# A minibinder interface on a Chloropicon thioredoxin domain-containing protein

The site on this target, a thioredoxin domain-containing protein from Chloropicon, mixes alanines, leucines and aromatic rings with charges of both signs. A binder must cover the nonpolar surface without stripping water from charged groups that are then left unpaired.

Target sequence: MRAPFVFPFLGGRFGKGQGRERPAPSSRGASARQLAIALADDSRCTLLSFYSPNCKLCGRIGHQVEELVEEQESHWLNLVRLNVEDEIWTPEVSYYSISYVPCLLLLDRKNRARAKSGVPKSQKVVEESLHDMLVEGRKRFGRKRASG

Starting minibinder, 94 residues: QFPTLSLKEFFKYLLAAGNLPPGRVIELAKVLLDSEFQDYLSEEEIEEIIEKLEELIEEGKSLKEIAKEISKKIRELLKKNGYENALSPSFKQQ

Predicted starting complex, target first:
Amino acid sequence: MRAPFVFPFLGGRFGKGQGRERPAPSSRGASARQLAIALADDSRCTLLSFYSPNCKLCGRIGHQVEELVEEQESHWLNLVRLNVEDEIWTPEVSYYSISYVPCLLLLDRKNRARAKSGVPKSQKVVEESLHDMLVEGRKRFGRKRASG
Amino acid sequence: QFPTLSLKEFFKYLLAAGNLPPGRVIELAKVLLDSEFQDYLSEEEIEEIIEKLEELIEEGKSLKEIAKEISKKIRELLKKNGYENALSPSFKQQ
């Protein structure tokens, strides 16, 4: 069993100095503007996907989440990927107590945090968490009138 | 390029902003204004908008009232600068 990197404390040396070849398009992460646009969209919930470019599990999960949301969930859910090594996200990492990656956080249409994936002990555990979050999230928070 | 975020969407952001990390309402609002209006409003005018937003928040105004007042301020500044039609739906597309 290989757990992804788990941070002992928030507020230390968080991801600095991890440079390398970046994987495919999903490694770039969102800008502050892209987050603001998703949060402004009251017709959809928002799934925050916290990741690090040096986390291999994050890469695999990121591709799966992007495909799944785009193909099956985009009518109720916006996906925003947050690179925890980017210091602009320090407030979100601190506020939502993000101490491991990959970490998925579901915000409802009023941006209240409603679900957070657990410690990512394996790819299968993260995939199961994602599935459960999407099923329950769609059922409980996914209905609002579609935008005109 | 013209703005990609309409005033309508900016104000939907404000209406939902109460659940964000402390201080993020103002910070992200400034990011959005800078990104969308830097070619139409001066840096000083954007700061005027942010100061008005801070004032309305401190006065305890509802987010709907804040969105209405900020929209009015933005439209007044764009009109002063000769861009009255910049906020029409057709102008968002370039």

Every structure and every effect on binding described here comes from calculation rather than experiment. Each variant is built on the current lead, the best design up to that point, and compared with it.

## The polar contacts and the scaffold behind them

The first variant combines Glu9Trp in binder helix 1 with Pro21His in the following loop, and is predicted to destabilize the complex. In the starting design, Glu9 only grazes target Ala40, while Pro21 rests against target Tyr95. The variant has no reliable modelled pose. Losing a rigid proline against an aromatic ring may be costly, but the effect cannot be separated from that of the tryptophan.

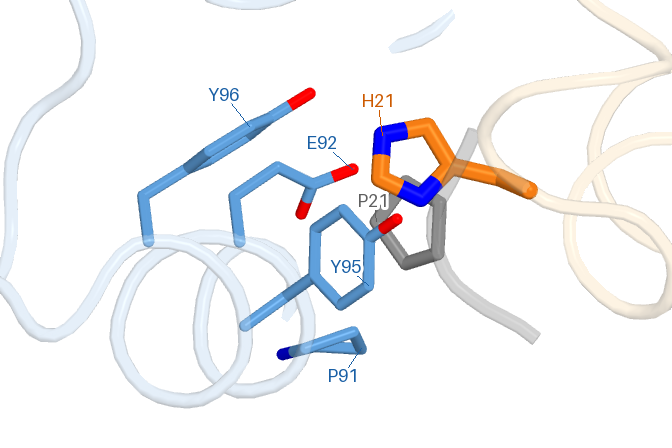
Pro21His is overlaid on the earlier pose near target Pro91, Glu92, Tyr95 and Tyr96, with the old side chain gray, the new one orange and target residues blue. Here and below, any dashes link polar atoms that lie close in one sampled model; a bond that most other predictions lack is treated as absent in the text.

Arg24His with Glu36Asp, both in helix 2, is disfavored by the calculation. Binder Arg24 forms a salt bridge with target Glu92, hydrogen-bonds to the backbone of Ile88 and lies against Pro91. Binder Glu36 pairs with target Arg33. The shorter replacements may fail to reach these partners, although the variant cannot be placed with confidence.

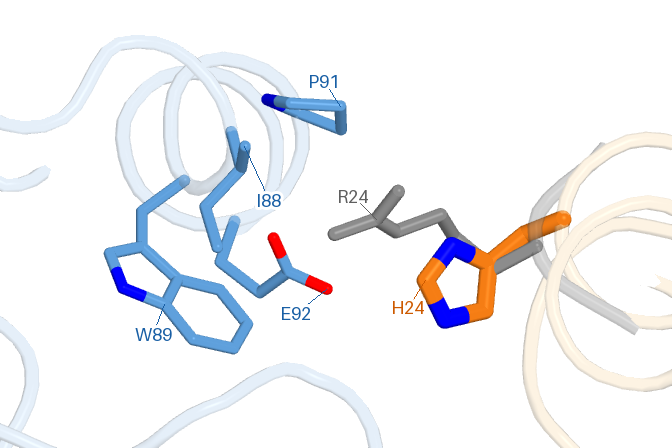
Arg24His is overlaid on the earlier pose beside target Ile88, Trp89, Pro91 and Glu92.

Pairing Asn19His in helix 1 with Leu32Phe in helix 2 is predicted to destabilize the complex. Binder Asn19 hydrogen-bonds to the backbone of target Lys110 and touches Asn111 and Arg112, while binder Leu32 meets target Ala36. Both mutations add bulk, but the resulting pose is too uncertain to show whether either causes crowding.

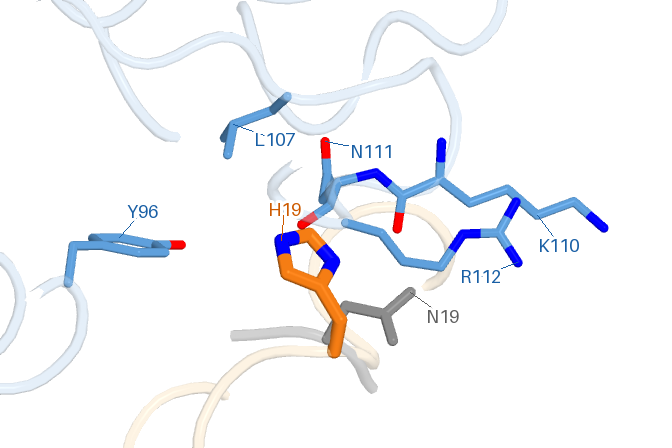
Asn19His is superimposed on the earlier pose near target Tyr96, Leu107, Lys110, Asn111 and Arg112.

Asp34Glu in helix 2 leaves predicted stability essentially unchanged. The charge is conserved and neither side chain holds a steady contact with the target. The starting design remains the current lead.

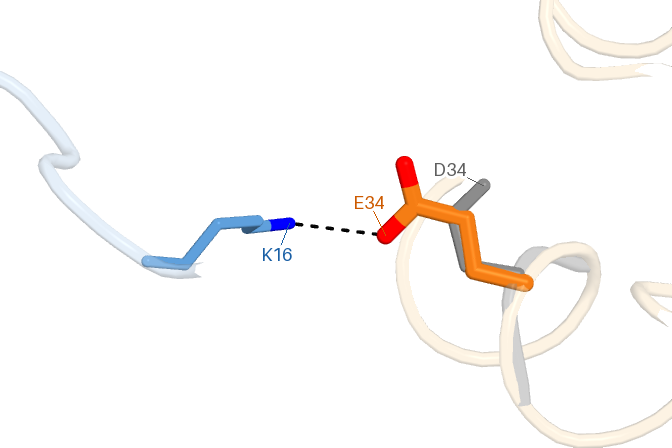
Asp34Glu appears near target Lys16, with the old binder laid onto the new pose.

The calculation disfavors Ile50Leu in helix 3. Ile50 has no persistent target contact, yet the variant lacks a well-defined pose. The contacts do not explain this result; altered packing within the binder is one possibility.

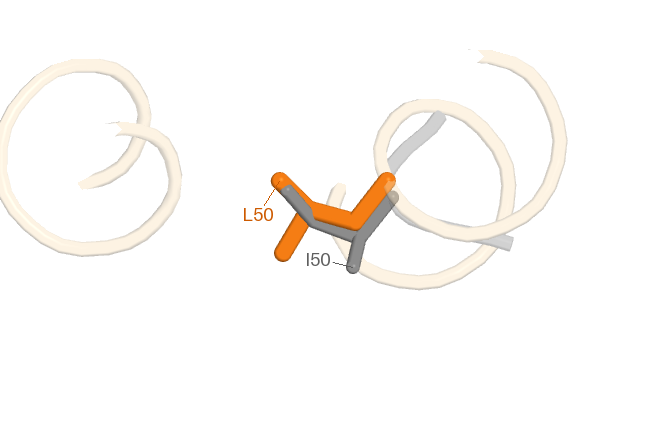
Ile50Leu is overlaid on the earlier pose, with no target residue close enough to draw.

Asn19His alone is predicted to destabilize the complex. The pose is again unreliable, so histidine is unfavorable even without Leu32Phe. Its ring may fit poorly where the smaller amide meets the backbone of target Lys110.

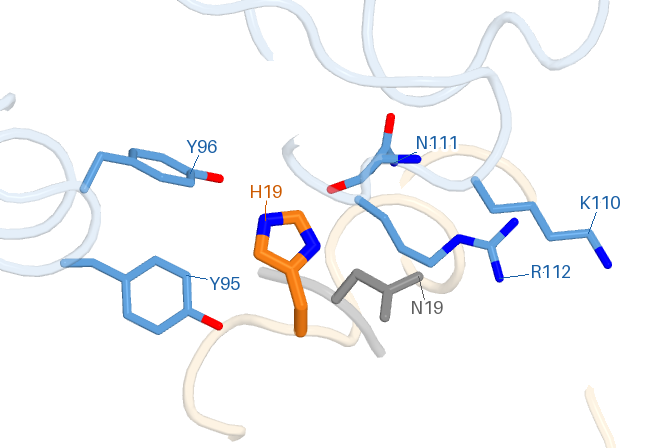
Asn19His is shown on the earlier pose with target Tyr95, Tyr96, Lys110, Asn111 and Arg112.

Ser35Gln in helix 2 is about neutral in the calculation and is not retained. Serine touches and hydrogen-bonds to target Arg33, whereas glutamine finds no steady partner. As the binder shifts, its Leu20 gains target Asn111, and its Arg24 trades packing against target Pro91 for Trp89 and Glu92. Binder Pro22 and Val31 lose target Tyr95 and Ala32, respectively. The gains and losses appear to cancel.

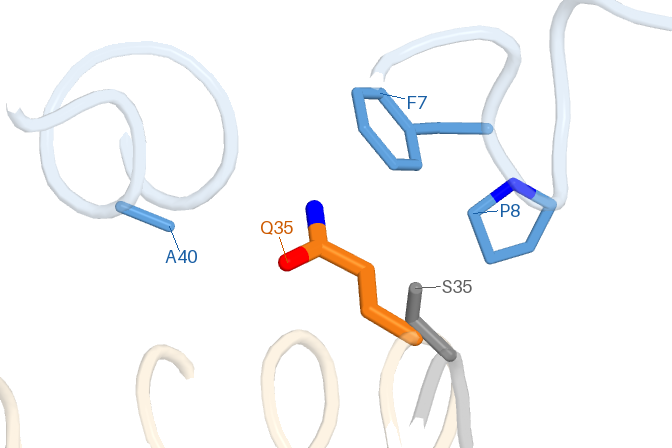
Ser35Gln appears with target Phe7, Pro8 and Ala40, with the old binder laid onto the new pose.

Asn19Ala makes little difference to predicted stability and is also left behind. Alanine gives up the asparagine's contacts and the pose moves. Binder Leu28 reaches target Trp89, and binder Val31 reaches target Arg28 and Ile88. Meanwhile, binder Pro21 and Pro22 leave target Tyr95, and binder Leu32 leaves target Ala36. Because alanine is tolerated, the histidine penalty probably reflects more than a lost hydrogen bond, perhaps its size or shape.

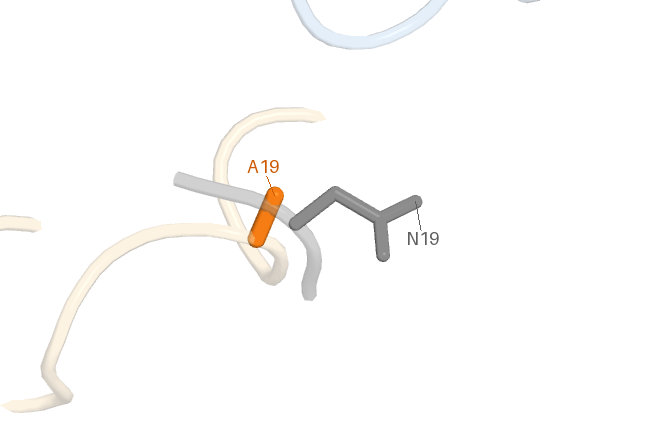
Asn19Ala is shown with the old binder laid onto the new pose and no target residue within drawing range.

## The face of helix 2 and the loop beyond it

Leu28Tyr in helix 2 is predicted to stabilize the complex, and this variant becomes the current lead. Leucine only brushes target Ala32. Tyrosine lies across target Leu35, Ala36 and Leu39 and hydrogen-bonds to Glu92. Binder Val31 and Leu32 also gain contacts with target Ala36 and Ala40, respectively. The ring probably fills nonpolar space that leucine leaves open.

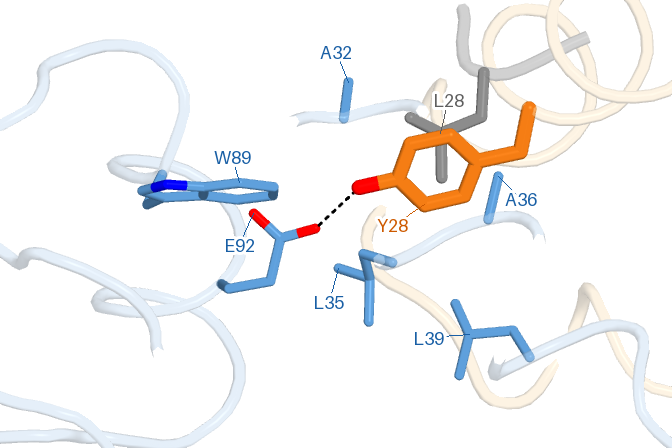
Leu28Tyr is shown among target Ala32, Leu35, Ala36, Leu39, Trp89 and Glu92.

Gln38Gly, in the loop after helix 2, is disfavored by the calculation. Neither residue steadily touches the target, so the contacts offer no explanation. Glycine may make the loop too flexible.

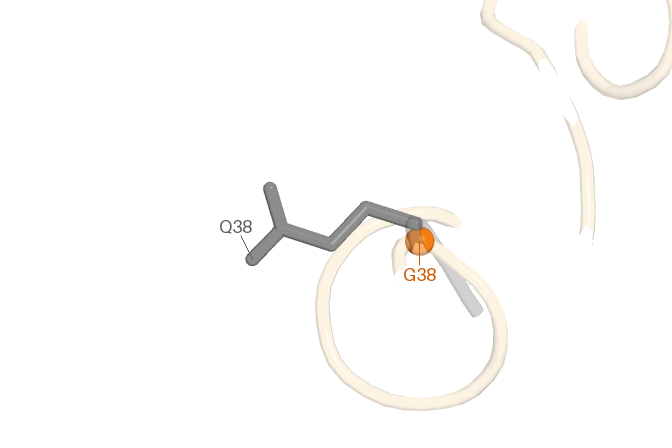
Gln38Gly is shown with the old binder laid onto the new pose and no target residue near enough to draw.

Arg24Tyr is predicted to destabilize the complex severely. Arginine engages target Ile88, Pro91 and Glu92, whereas the tyrosine variant has no dependable pose. Tyrosine can pack and donate a hydrogen bond, but cannot form the salt bridge. This suggests that the position needs a long, positively charged side chain, consistent with the earlier variant containing Arg24His.

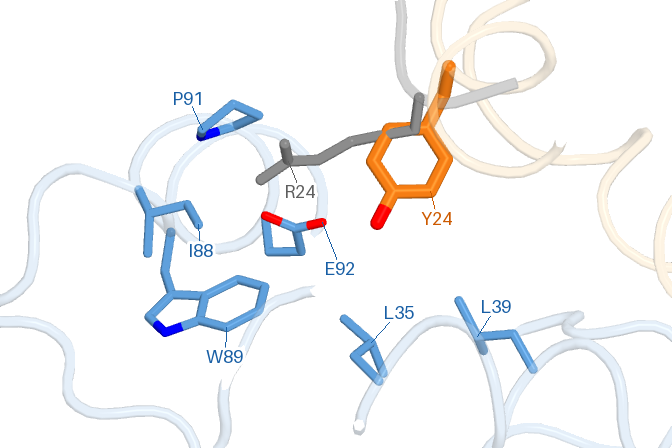
Arg24Tyr is overlaid on the earlier pose among target Leu35, Leu39, Ile88, Trp89, Pro91 and Glu92.

## The amino-terminal loop and the surrounding helices

The calculation favors Phe2Gly in the amino-terminal loop together with Val25Gln in helix 2, and both join Tyr28 in the current lead. Glycine loses the phenylalanine's marginal contact with target Ile37, and binder position 25 has no steady target contact before or after. Binder Leu20 gains target Asn111, but these small changes do not clearly explain the result, and neither mutation can be credited alone.

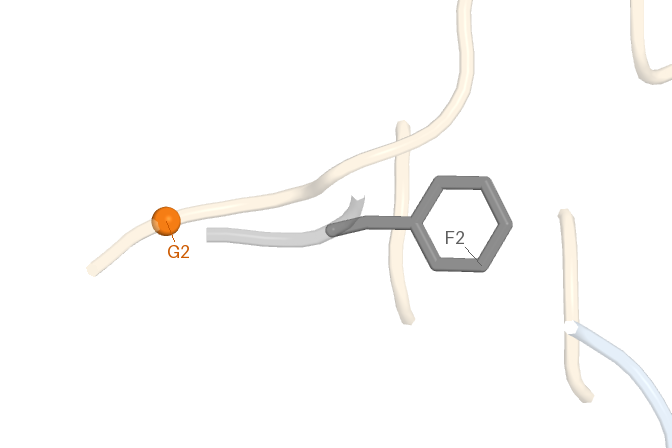
Phe2Gly is shown with the old binder laid onto the new pose and no target residue in drawing range.

Leu5Ile, in the same loop, is predicted to stabilize the complex and is carried forward. A glancing contact with target Ala40 gives way to one with Ile37, while binder Leu20 and Pro21 lose contacts with target Asn111 and Tyr96, respectively. These changes do not account for the gain.

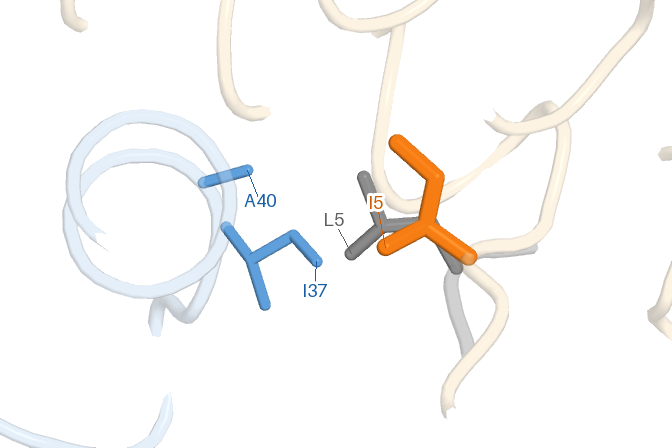
Leu5Ile is shown beside target Ile37 and Ala40.

Ala16Asn in helix 1, Tyr28Phe in helix 2 and Leu63Trp in helix 4 are jointly favored by the calculation, and all enter the current lead. Asn16 rests against target Lys110, as alanine does. Phe28 loses the hydrogen bond to target Glu92 but keeps Leu35, Ala36 and Leu39 and adds Ala32. Neither residue at binder position 63 steadily contacts the target.

Elsewhere, binder Lys12 exchanges its salt bridge with target Asp42 for hydrogen bonds to the backbones of target Leu39 and Arg109. The backbone of binder Asn19 gains a hydrogen bond to target Tyr95. No mutation is isolated here, although the hydroxyl of binder Tyr28 appears dispensable in this setting.

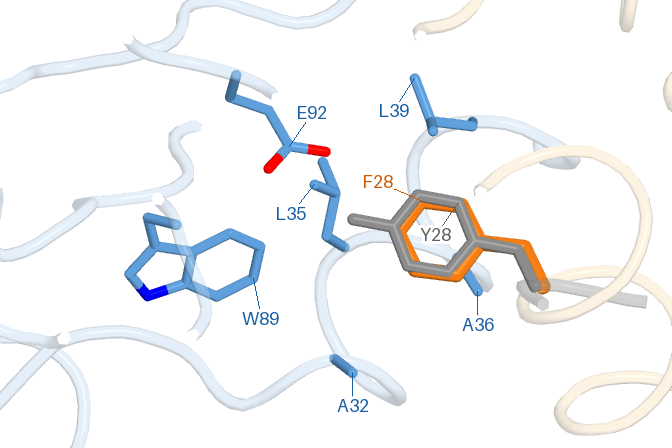
Tyr28Phe is shown among target Ala32, Leu35, Ala36, Leu39, Trp89 and Glu92.

Glu43Asn in helix 3 has no appreciable effect on computed stability and is not kept. Neither side chain has a lasting target contact. Binder Lys12 returns to target Asp42 and releases the backbones of Leu39 and Arg109, suggesting that its two arrangements are of similar value.

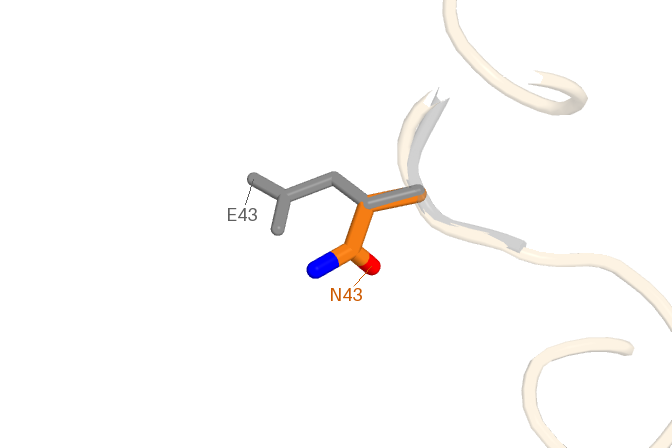
Glu43Asn is shown with the old binder laid onto the new pose and no target residue close enough to draw.

## The assembled interface

The best design carries Phe2Gly, Leu5Ile, Ala16Asn, Val25Gln, Leu28Phe and Leu63Trp. The calculation strongly favors it over the starting design and models its interface with confidence.

Final sequence: QGPTISLKEFFKYLLNAGNLPPGRQIEFAKVLLDSEFQDYLSEEEIEEIIEKLEELIEEGKSWKEIAKEISKKIRELLKKNGYENALSPSFKQQ

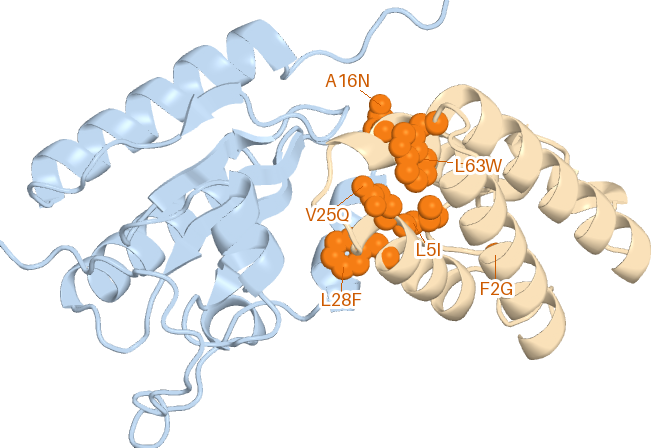
The whole final complex shows the target in pale blue and the binder in pale orange, with side chains that differ from the start as orange spheres.

The predictions favor an aromatic ring at binder position 28, lying across target Leu35, Ala36 and Leu39. Tyrosine is favored over leucine on its own, while phenylalanine is supported only in combination. Binder Ile5, Tyr13, Leu20, Val31 and Leu32 extend the largely nonpolar cover over the same target helix.

Around this patch, the favored design keeps arginine at position 24 to pair with target Glu92, and prolines at 21 and 22 against target Tyr95. Binder Lys12 and Asn19 donate hydrogen bonds to the target backbone, although alanine is tolerated at 19 with a shifted pose.

The predictions argue against tyrosine at binder position 24 and histidine at 19. They also disfavor Gln38Gly and Ile50Leu, so a position without target contacts should not be assumed free to change.